Mutations in a nanobody designed against UPF0235 protein C4518_08565

The target is UPF0235 protein C4518_08565 from Desulfobacterales.

Target sequence: MLDIKKQPNGVVFKIHVQPKASKNVIVGLHDNALKIRLTAPPVDGAANKMCVHFLSKELGVPKSAIEIVAGQTSRTKHICISFPPDASPAPSMDHPSEQLIRTIKSLAVGKTS

Starting nanobody sequence: QVQLVESGGGLVQAGGSLRLSCAASGATFIIYLMTWFRQAPGKEREFVAAVYWKLGITTYLPSVKGRFTISRDNAKNTVYLQMSSLKPEDTAVYYCGGEAIDDEDYDEDSLYWGQGTQVTVSS

Co-folded model of the target and the binder:
């Protein structure tokens, strides 16, 4: 199952990166991590920049809200996504983090359908 | 290229309401954040409200929270700022801004601005 740790104004979750793919794509799950393929070569800086760009596009958050907090040199990386402290949730949600968690989980499941 | 066009500004009495619109058009970019800023004469540009395009999450300047509502209509590529209980200190030029991701330049944020629309609140 995808393991998502809720923060007061964001979330932390794991990704597993497969480099040198033909396109950037979410593949599904790898253990408890979101499995993604990136076109970048396995050079640390290139893969990390591309990862942040890809997640920014997929989740609809600015790059500045995304931080690799662990695993910068590993295929398994810990991603932190933060909102401003006074952010209001989407309609029908209790908390901004809930919408983000739902979106991340739906991306993992939607790719298997 | 993305173009942003604001409308809906004007003169209104204190306590009144206005709805600003920001229509986005142009090339296909991934817009992730739409923002309203304002600038009164002799003052620095001030953040007013933002909406995350995909997530629907919103943020507000504390002094406008509860009086202003930002919303989006994805079918029309349009963002609205509903302003209520307007005060003379809300008088400013209001700018719509769009933050987008450019697939060709991973290191650069793509920022787009409208020309602004004047809002004047008389006492």
């Amino acid at each position: 199952m995808l393991d998502i740790k809720k923060q007061p104004n964001g979330v932390v979750f794991k990704i597993h990166v497969q480099p040198k793919a033909s396109k950037n794509v979410i593949v599904g799950l790898h253990d408890n991590a979101l499995k993604i393929r990136l076109t970048a070569p396995p050079v640390d800086g290139a893969a990390n920049k591309m990862c942040v760009h890809f997640l920014s596009k997929e989740l609809g958050v600015p790059k500045s809200a995304i931080e690799i907090v662990a695993g910068q040199t590993s295929r398994t990386k810990h991603i932190c996504i933060s909102f401003p402290p006074d952010a209001s949730p989407a309609p029908s949600m209790d908390h901004p983090s809930e919408q983000l968690i739902r979106t991340i989980k739906s991306l993992a499941v939607g790719k298997t359908s | 290229q993305v173009q942003l066009v604001e409308s809906g500004g004007g003169l209104v009495q204190a306590g009144g309401s206005l709805r600003l619109s920001c229509a986005a058009s142009g090339a296909t970019f991934i817009i992730y954040l739409m923002t309203w800023f304002r600038q009164a004469p002799g003052k620095e540009r001030e953040f007013v409200a933002a909406v995350y395009w995909k997530l629907g999450i919103t943020t507000y300047l504390p002094s406008v929270k509860g009086r202003f509502t930002i919303s989006r209509d994805n079918a029309k590529n349009t963002v609205y700022l509903q302003m209520s209980s307007l005060k003379p200190e809300d008088t400013a030029v209001y700018y719509c801004g769009g933050e987008a991701i450019d697939d060709e330049d991973y290191d650069e944020d793509s920022l787009y601005w409208g020309q602004g629309t004047q809002v004047t609140v008389s006492s």

Residues are numbered sequentially along each chain. Every structure and outcome described here is a computational prediction, not a measurement.

Design 1. Y32L changes a CDR1 tyrosine that rests on target G60, V61 and P62. The result is a large predicted gain, and this becomes the working design. L32 keeps G60 and P62, and neighboring binder residue L33 now reaches target P62 too. A smaller side chain may let CDR1, as it stands, settle more easily against this target loop.

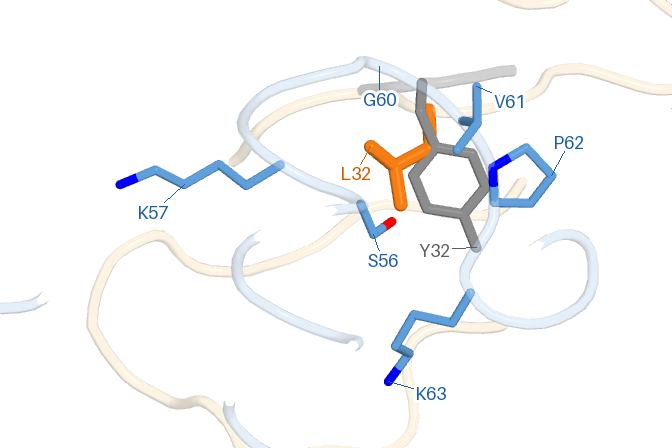
Y32L beside target G60, V61 and P62, with the old side chain gray, the new one orange and target residues blue. Throughout, dashed lines are the polar contacts of just the one model drawn; the text follows the consensus of the predictions, so the two can differ.

Design 2. L32T puts a small polar residue in place of the leucine lying against target G60 and P62. Predicted binding is essentially unchanged, and leucine stays. T32 touches both residues and target V61, suggesting that this spot does not specifically need leucine.

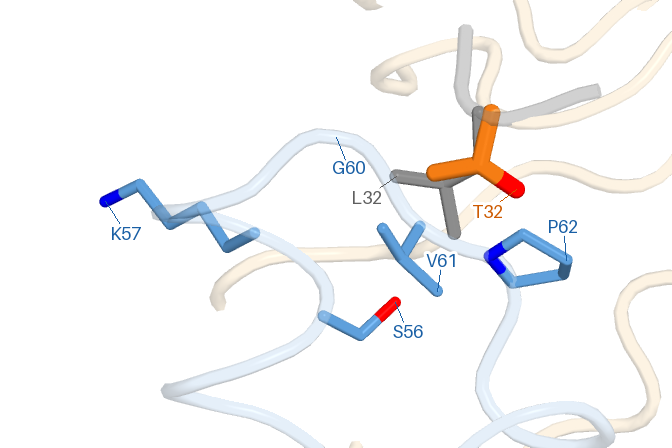
L32T with target G60, V61 and P62.

Design 3. T59I+D103E alters a CDR2 threonine touching target P84 and A87, and a CDR3 aspartate salt-bridged to target K57. Predicted affinity rises, and both mutations are carried forward. I59 adds target P96, while E103 keeps the salt bridge and also packs against K57. The backbone hydrogen bond with target S88 passes from binder T58 to Y60. Isoleucine plausibly suits the proline-rich patch and glutamate offers more reach, but their contributions cannot be separated.

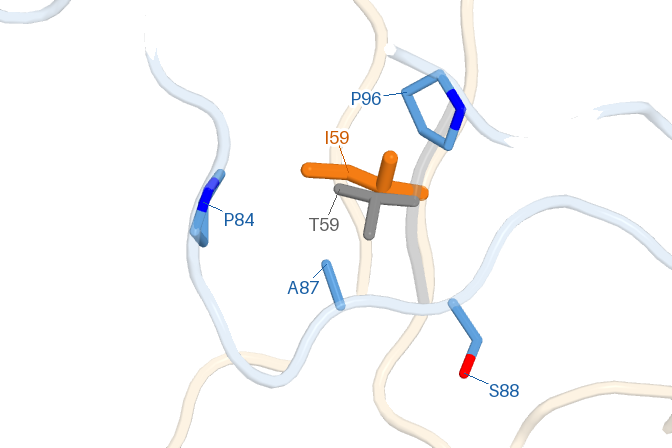
T59I near target P84, A87 and P96, with the old binder superimposed on the new pose.

Design 4. L32Y+Y106N replaces the leucine on target G60 and V61, and a CDR3 tyrosine that lies on target M50 and H53 and bonds through its backbone to K63. Predicted binding is greatly reduced, and the pair is discarded. The binder has no reliable placement. Added bulk in CDR1, loss of an aromatic ring against the target helix, or both could be responsible.

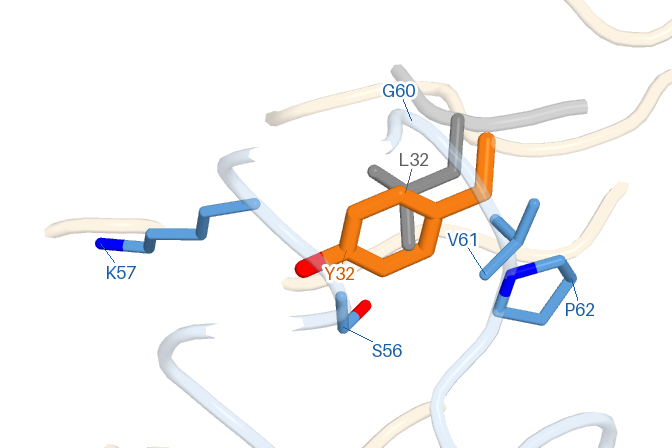
L32Y near target G60, V61 and P62.

Design 5. I57F+E99F+E108D+D109Y spans CDR2 and CDR3. Binder I57 touches target P96 and Q99; E99 touches target P62 and hydrogen-bonds to S64; the E108 backbone bonds to target K63; D109 has no stable partner. The combination is computed to be highly unfavorable and is dropped. No dependable binding mode emerges. Trading two acids for aromatic rings may spoil the polar match around target K63 and S64, though no mutation is tested alone.

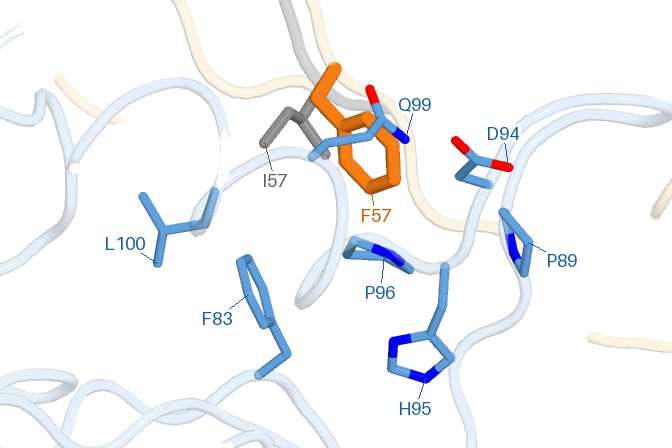
I57F among target F83, P96, Q99 and L100, with the variant overlaid on the earlier pose.

Design 6. In L32G+I101L+D102R+D109W, the replaced L32 contacts target G60 and V61, I101 contacts target H53 and K63, the D102 backbone bonds to H53, and D109 makes no lasting contact. Predicted affinity falls sharply, so the working design stands. The complex is too uncertain to assign contacts. Glycine removes packing surface and arginine may be repelled by the target's lysines, but the cause is unresolved.

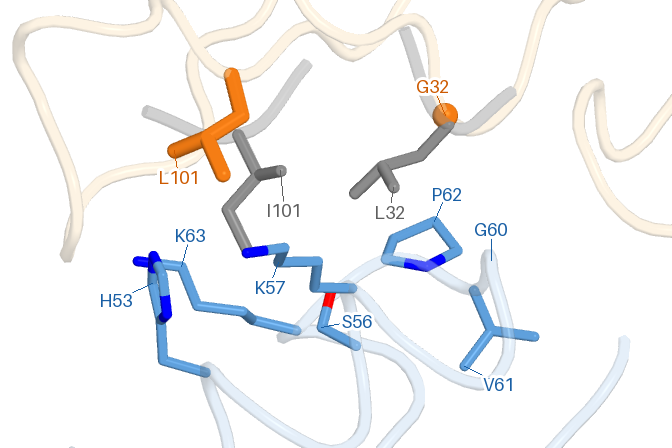
I101L and L32G near target H53, G60, V61 and K63, with the variant overlaid on the earlier pose.

Design 7. Y52F+L55M makes two conservative changes in CDR2, where Y52 sits on target V61, P62 and F83, and L55 on target T103. This variant is expected to be a weaker binder and is not kept. F52 retains the same partners, M55 adds target L100, and binder K54 stops packing against target G60. The missing hydroxyl or methionine's flexibility might carry a cost, but the contacts do not settle which.

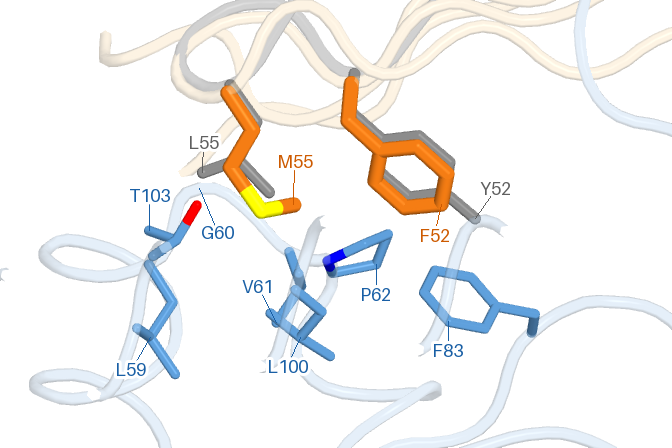
Y52F and L55M with target V61, P62, F83, L100 and T103.

Design 8. L32Y alone restores the starting tyrosine where leucine meets target G60 and V61. A large predicted loss follows, and leucine is retained. The binder cannot be placed with confidence, so this mutation could account for design 4 without Y106N. Since tyrosine does pack here in the starting design, its fit probably depends on the surrounding binder sequence.

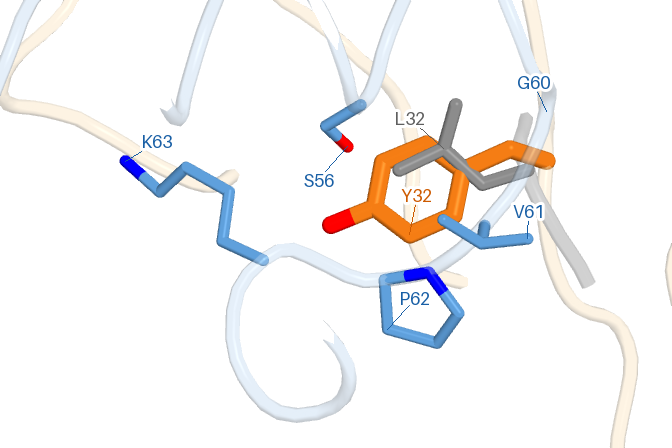
L32Y beside target S56, G60, V61 and P62.

Design 9. K54Q neutralizes a CDR2 lysine that hydrogen-bonds to the backbone of target E58 and leans on G60. Predicted binding is reduced, and lysine stays. Q54 still touches G60 but loses the hydrogen bond. Lysine's length and charge probably suit the exposed carbonyls at the end of this target helix.

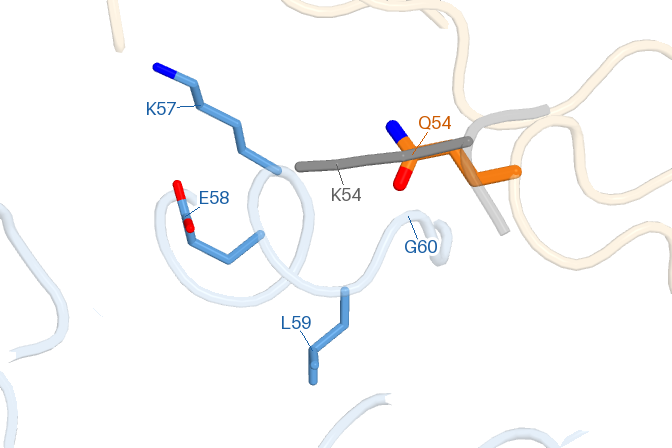
K54Q with target K57, E58, L59 and G60.

Design 10. E103Y replaces the CDR3 glutamate that packs and pairs with target K57. The mutation is computed to be unfavorable and is set aside. Y103 only grazes K57, and the missing salt bridge is the likely cost.

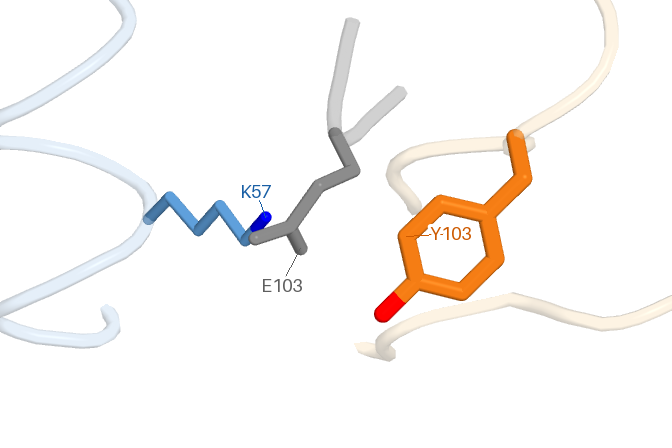
E103Y beside target K57, with the old binder superimposed on the new pose.

Design 11. D105S changes a CDR3 aspartate in marginal contact with target H53. Predicted affinity falls, and aspartate remains. S105 gains a backbone hydrogen bond to H53, while binder L55 loses target T103 and the bond with target S88 returns from binder Y60 to T58. The local contacts do not explain the loss; less negative charge near a lysine-rich surface may contribute.

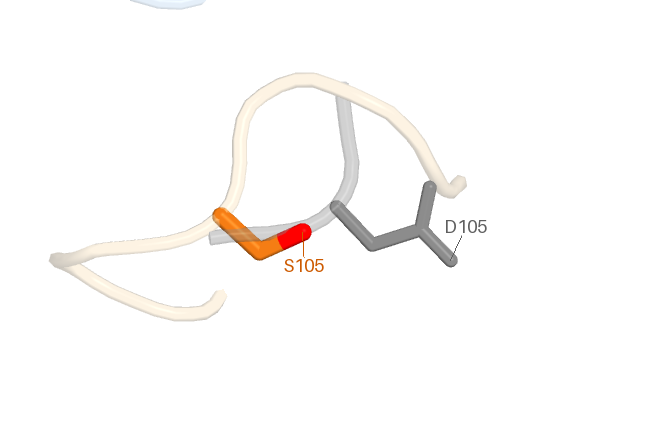
D105S, with no target residue near enough to draw.

Design 12. I59T+E99W+E103P+D109P affects binder I59, on target P84, A87 and P96; E99, on target P62 and S64; E103, paired with target K57; and D109, which lacks a consistent contact. The variant is expected to be a much weaker binder and is discarded. Its position on the target is undefined. Removing three acids, adding two prolines to CDR3 and shrinking a nonpolar contact could each matter.

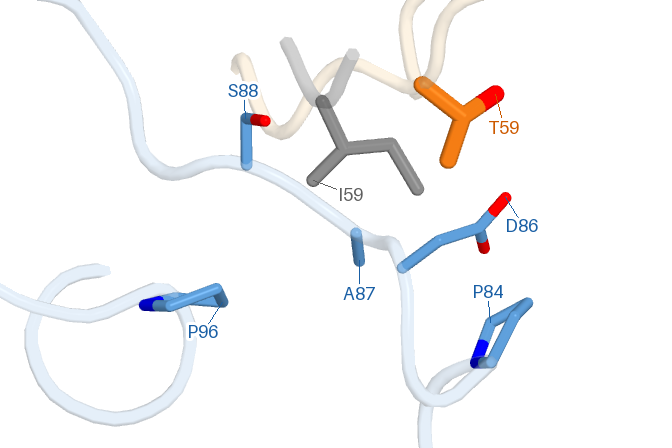
I59T with target P84, A87 and P96.

Design 13. D102F replaces a CDR3 aspartate whose backbone hydrogen-bonds to target H53. The outcome is a predicted loss, leaving the working design as it is. F102 preserves that bond, so direct contacts offer no explanation. As in designs 9 to 11, binder Y60 lets go of target S88 and A90. A small shift in pose or the lost charge may be involved.

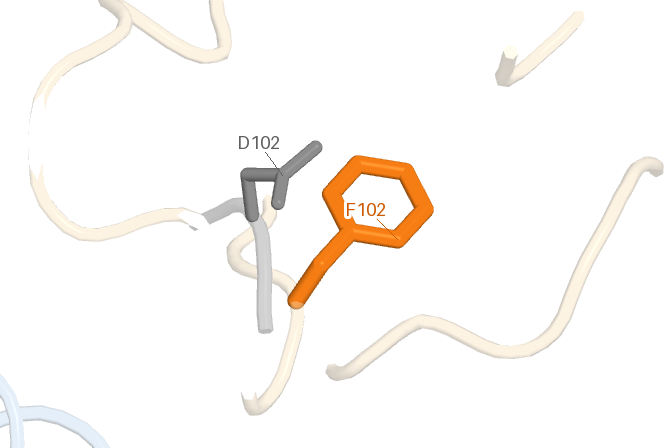
D102F, with no target residue within drawing distance.

Design 14. Y52F+I101Y changes the CDR2 tyrosine on target V61, P62 and F83, and the CDR3 isoleucine on target H53 and K63. Predicted binding is reduced, and neither mutation is adopted. F52 keeps its partners, but Y101 moves to target K57, and binder D102 and Y106 lose their links to target H53 and M50, respectively. CDR3 may sit less well on the helix, although Y52F, shared with design 7, is also suspect.

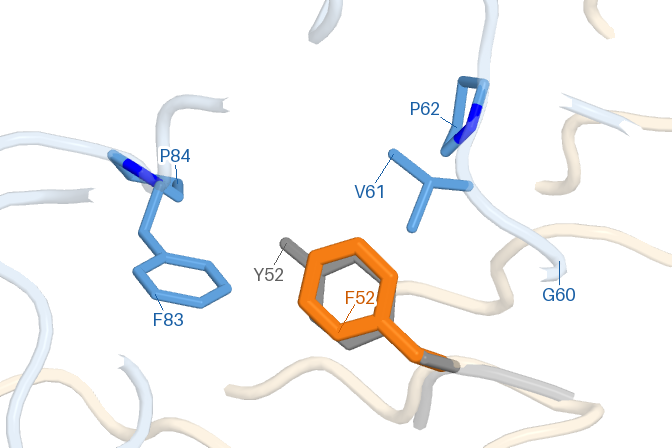
Y52F against target V61, P62 and F83.

Design 15. L55T shortens the CDR2 leucine that contacts target T103. Predicted affinity stays about level, and the working design keeps leucine. T55 merely brushes target L59 and T103, which suggests that close packing here contributes little in this background.

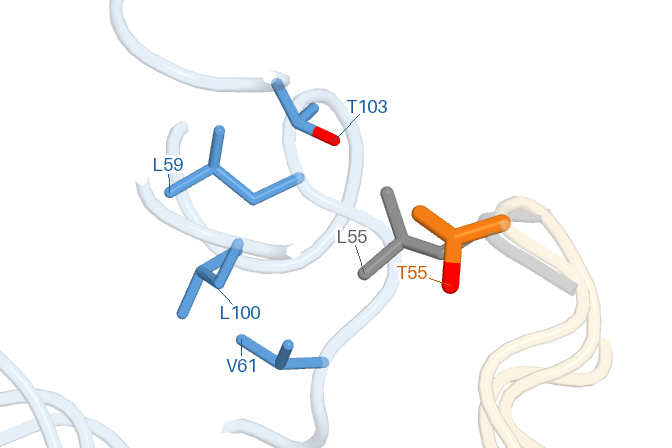
L55T near target L59, L100 and T103.

Design 16. L32Y+L33P+E108T+D109T alters two adjacent pairs. In CDR1, L32 touches target G60 and V61, and L33 touches target P62; in CDR3, the E108 backbone bonds to target K63, and D109 has no regular partner. The set is computed to be favorable, and all four mutations enter the working design. Y32 covers target G60, V61 and P62, P33 and T108 preserve their predecessors' contacts, and T109 skims K63. Binder K54 switches its hydrogen bond from the backbone of target E58 to that of K57. The contrast with design 8 implies that the accompanying mutations accommodate tyrosine, perhaps because proline reshapes CDR1, though that effect is not isolated.

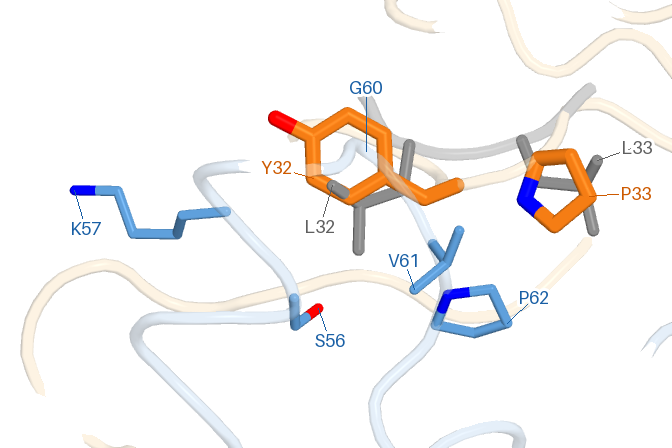
L32Y and L33P with target G60, V61 and P62.

Design 17. I101W enlarges the CDR3 residue lying across target H53, S56 and K57. Predicted binding is improved, and tryptophan is carried forward. W101 packs against H53 and K57 and hydrogen-bonds to the H53 backbone, while binder Y32 gains target S56 and K57. The indole probably helps by combining a broad face with a hydrogen-bond donor that isoleucine lacks.

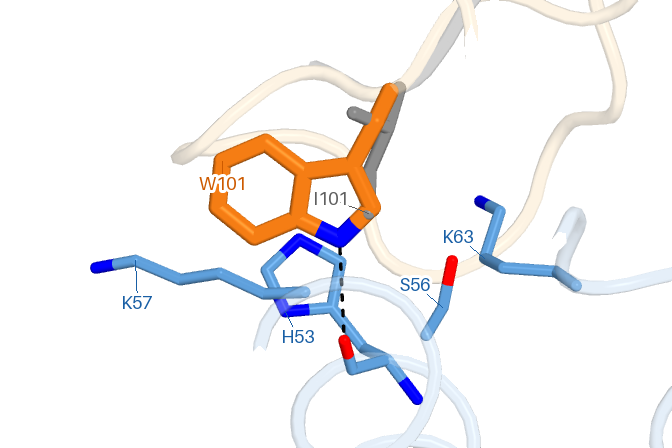
I101W beside target H53, S56 and K57.

Design 18. Y52Q+L55T+W101N+D107Y replaces binder Y52, on target V61 and F83; L55, on target L59, L100 and T103; W101, on target H53 and K57; and D107, salt-bridged to target K49. Predicted affinity falls steeply, and the set is rejected. No trustworthy arrangement of the complex results. Losing two aromatic contacts and a charge pair is a plausible cause, given that L55T alone was neutral in an earlier background.

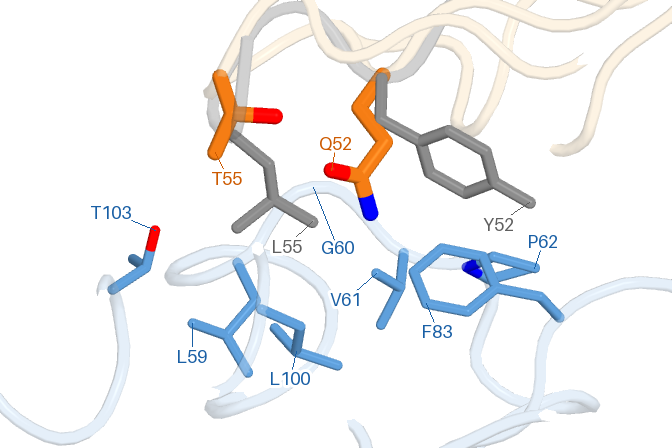
Y52Q and L55T near target V61, F83, L100 and T103, with the variant overlaid on the earlier pose.

Design 19. T108A trims a CDR3 threonine whose backbone hydrogen-bonds to target K63. Predicted binding is effectively unchanged, and threonine stays. A108 makes the same bond, as glutamate did earlier, so the main chain appears to do the work here.

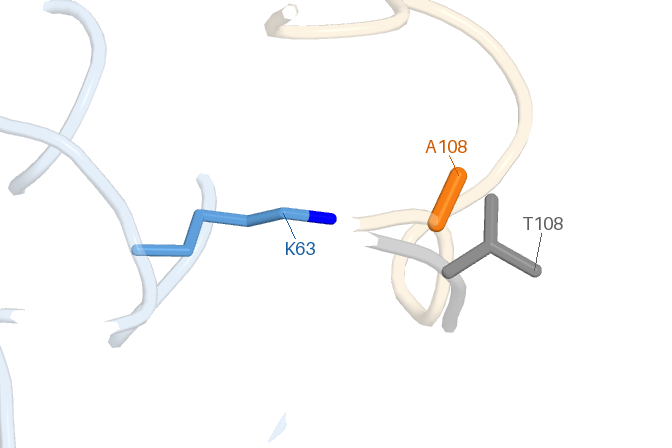
T108A beside target K63.

The best overall is design 17, a large predicted gain over the start, with a confidently modelled interface. It carries L33P+T59I+I101W+D103E+E108T+D109T, and position 32 is back to tyrosine.

Final nanobody sequence: QVQLVESGGGLVQAGGSLRLSCAASGATFIIYPMTWFRQAPGKEREFVAAVYWKLGITIYLPSVKGRFTISRDNAKNTVYLQMSSLKPEDTAVYYCGGEAWDEEDYDTTSLYWGQGTQVTVSS

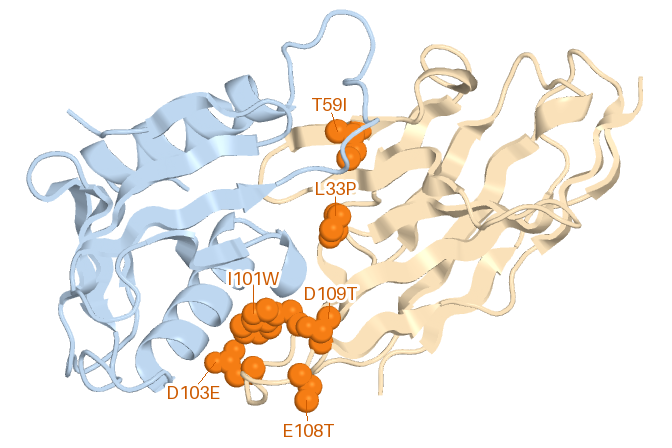
The final complex, with the target pale blue, the binder pale orange and side chains that differ from the start as orange spheres.

Along the target helix bearing K49, H53 and K57, the predictions favor an aromatic and acidic CDR3: tryptophan at 101 and tyrosine at 106 for packing, with E103 and D107 pairing with the lysines. The target loop from G60 to S64 is held by binder Y32, P33, Y52 and E99, while lysine at 54 bonds to the adjoining helix end. Nonpolar binder residues I57 and I59 cover the patch around target F83, P84 and P96, beside a backbone bond from binder Y60 to target S88. Single mutations support the choices at 54, 101 and 103; the others rest on contacts and combined changes. Binder positions 55 and 108 tolerate smaller side chains where tested alone.

The predictions disfavor removing the acids at binder positions 102, 103 and 105, replacing K54 with glutamine, and combinations that alter Y52 or put an aromatic ring at 99. At position 32, they prefer leucine or threonine in the earlier sequence context, and favor tyrosine only in the company of L33P+E108T+D109T.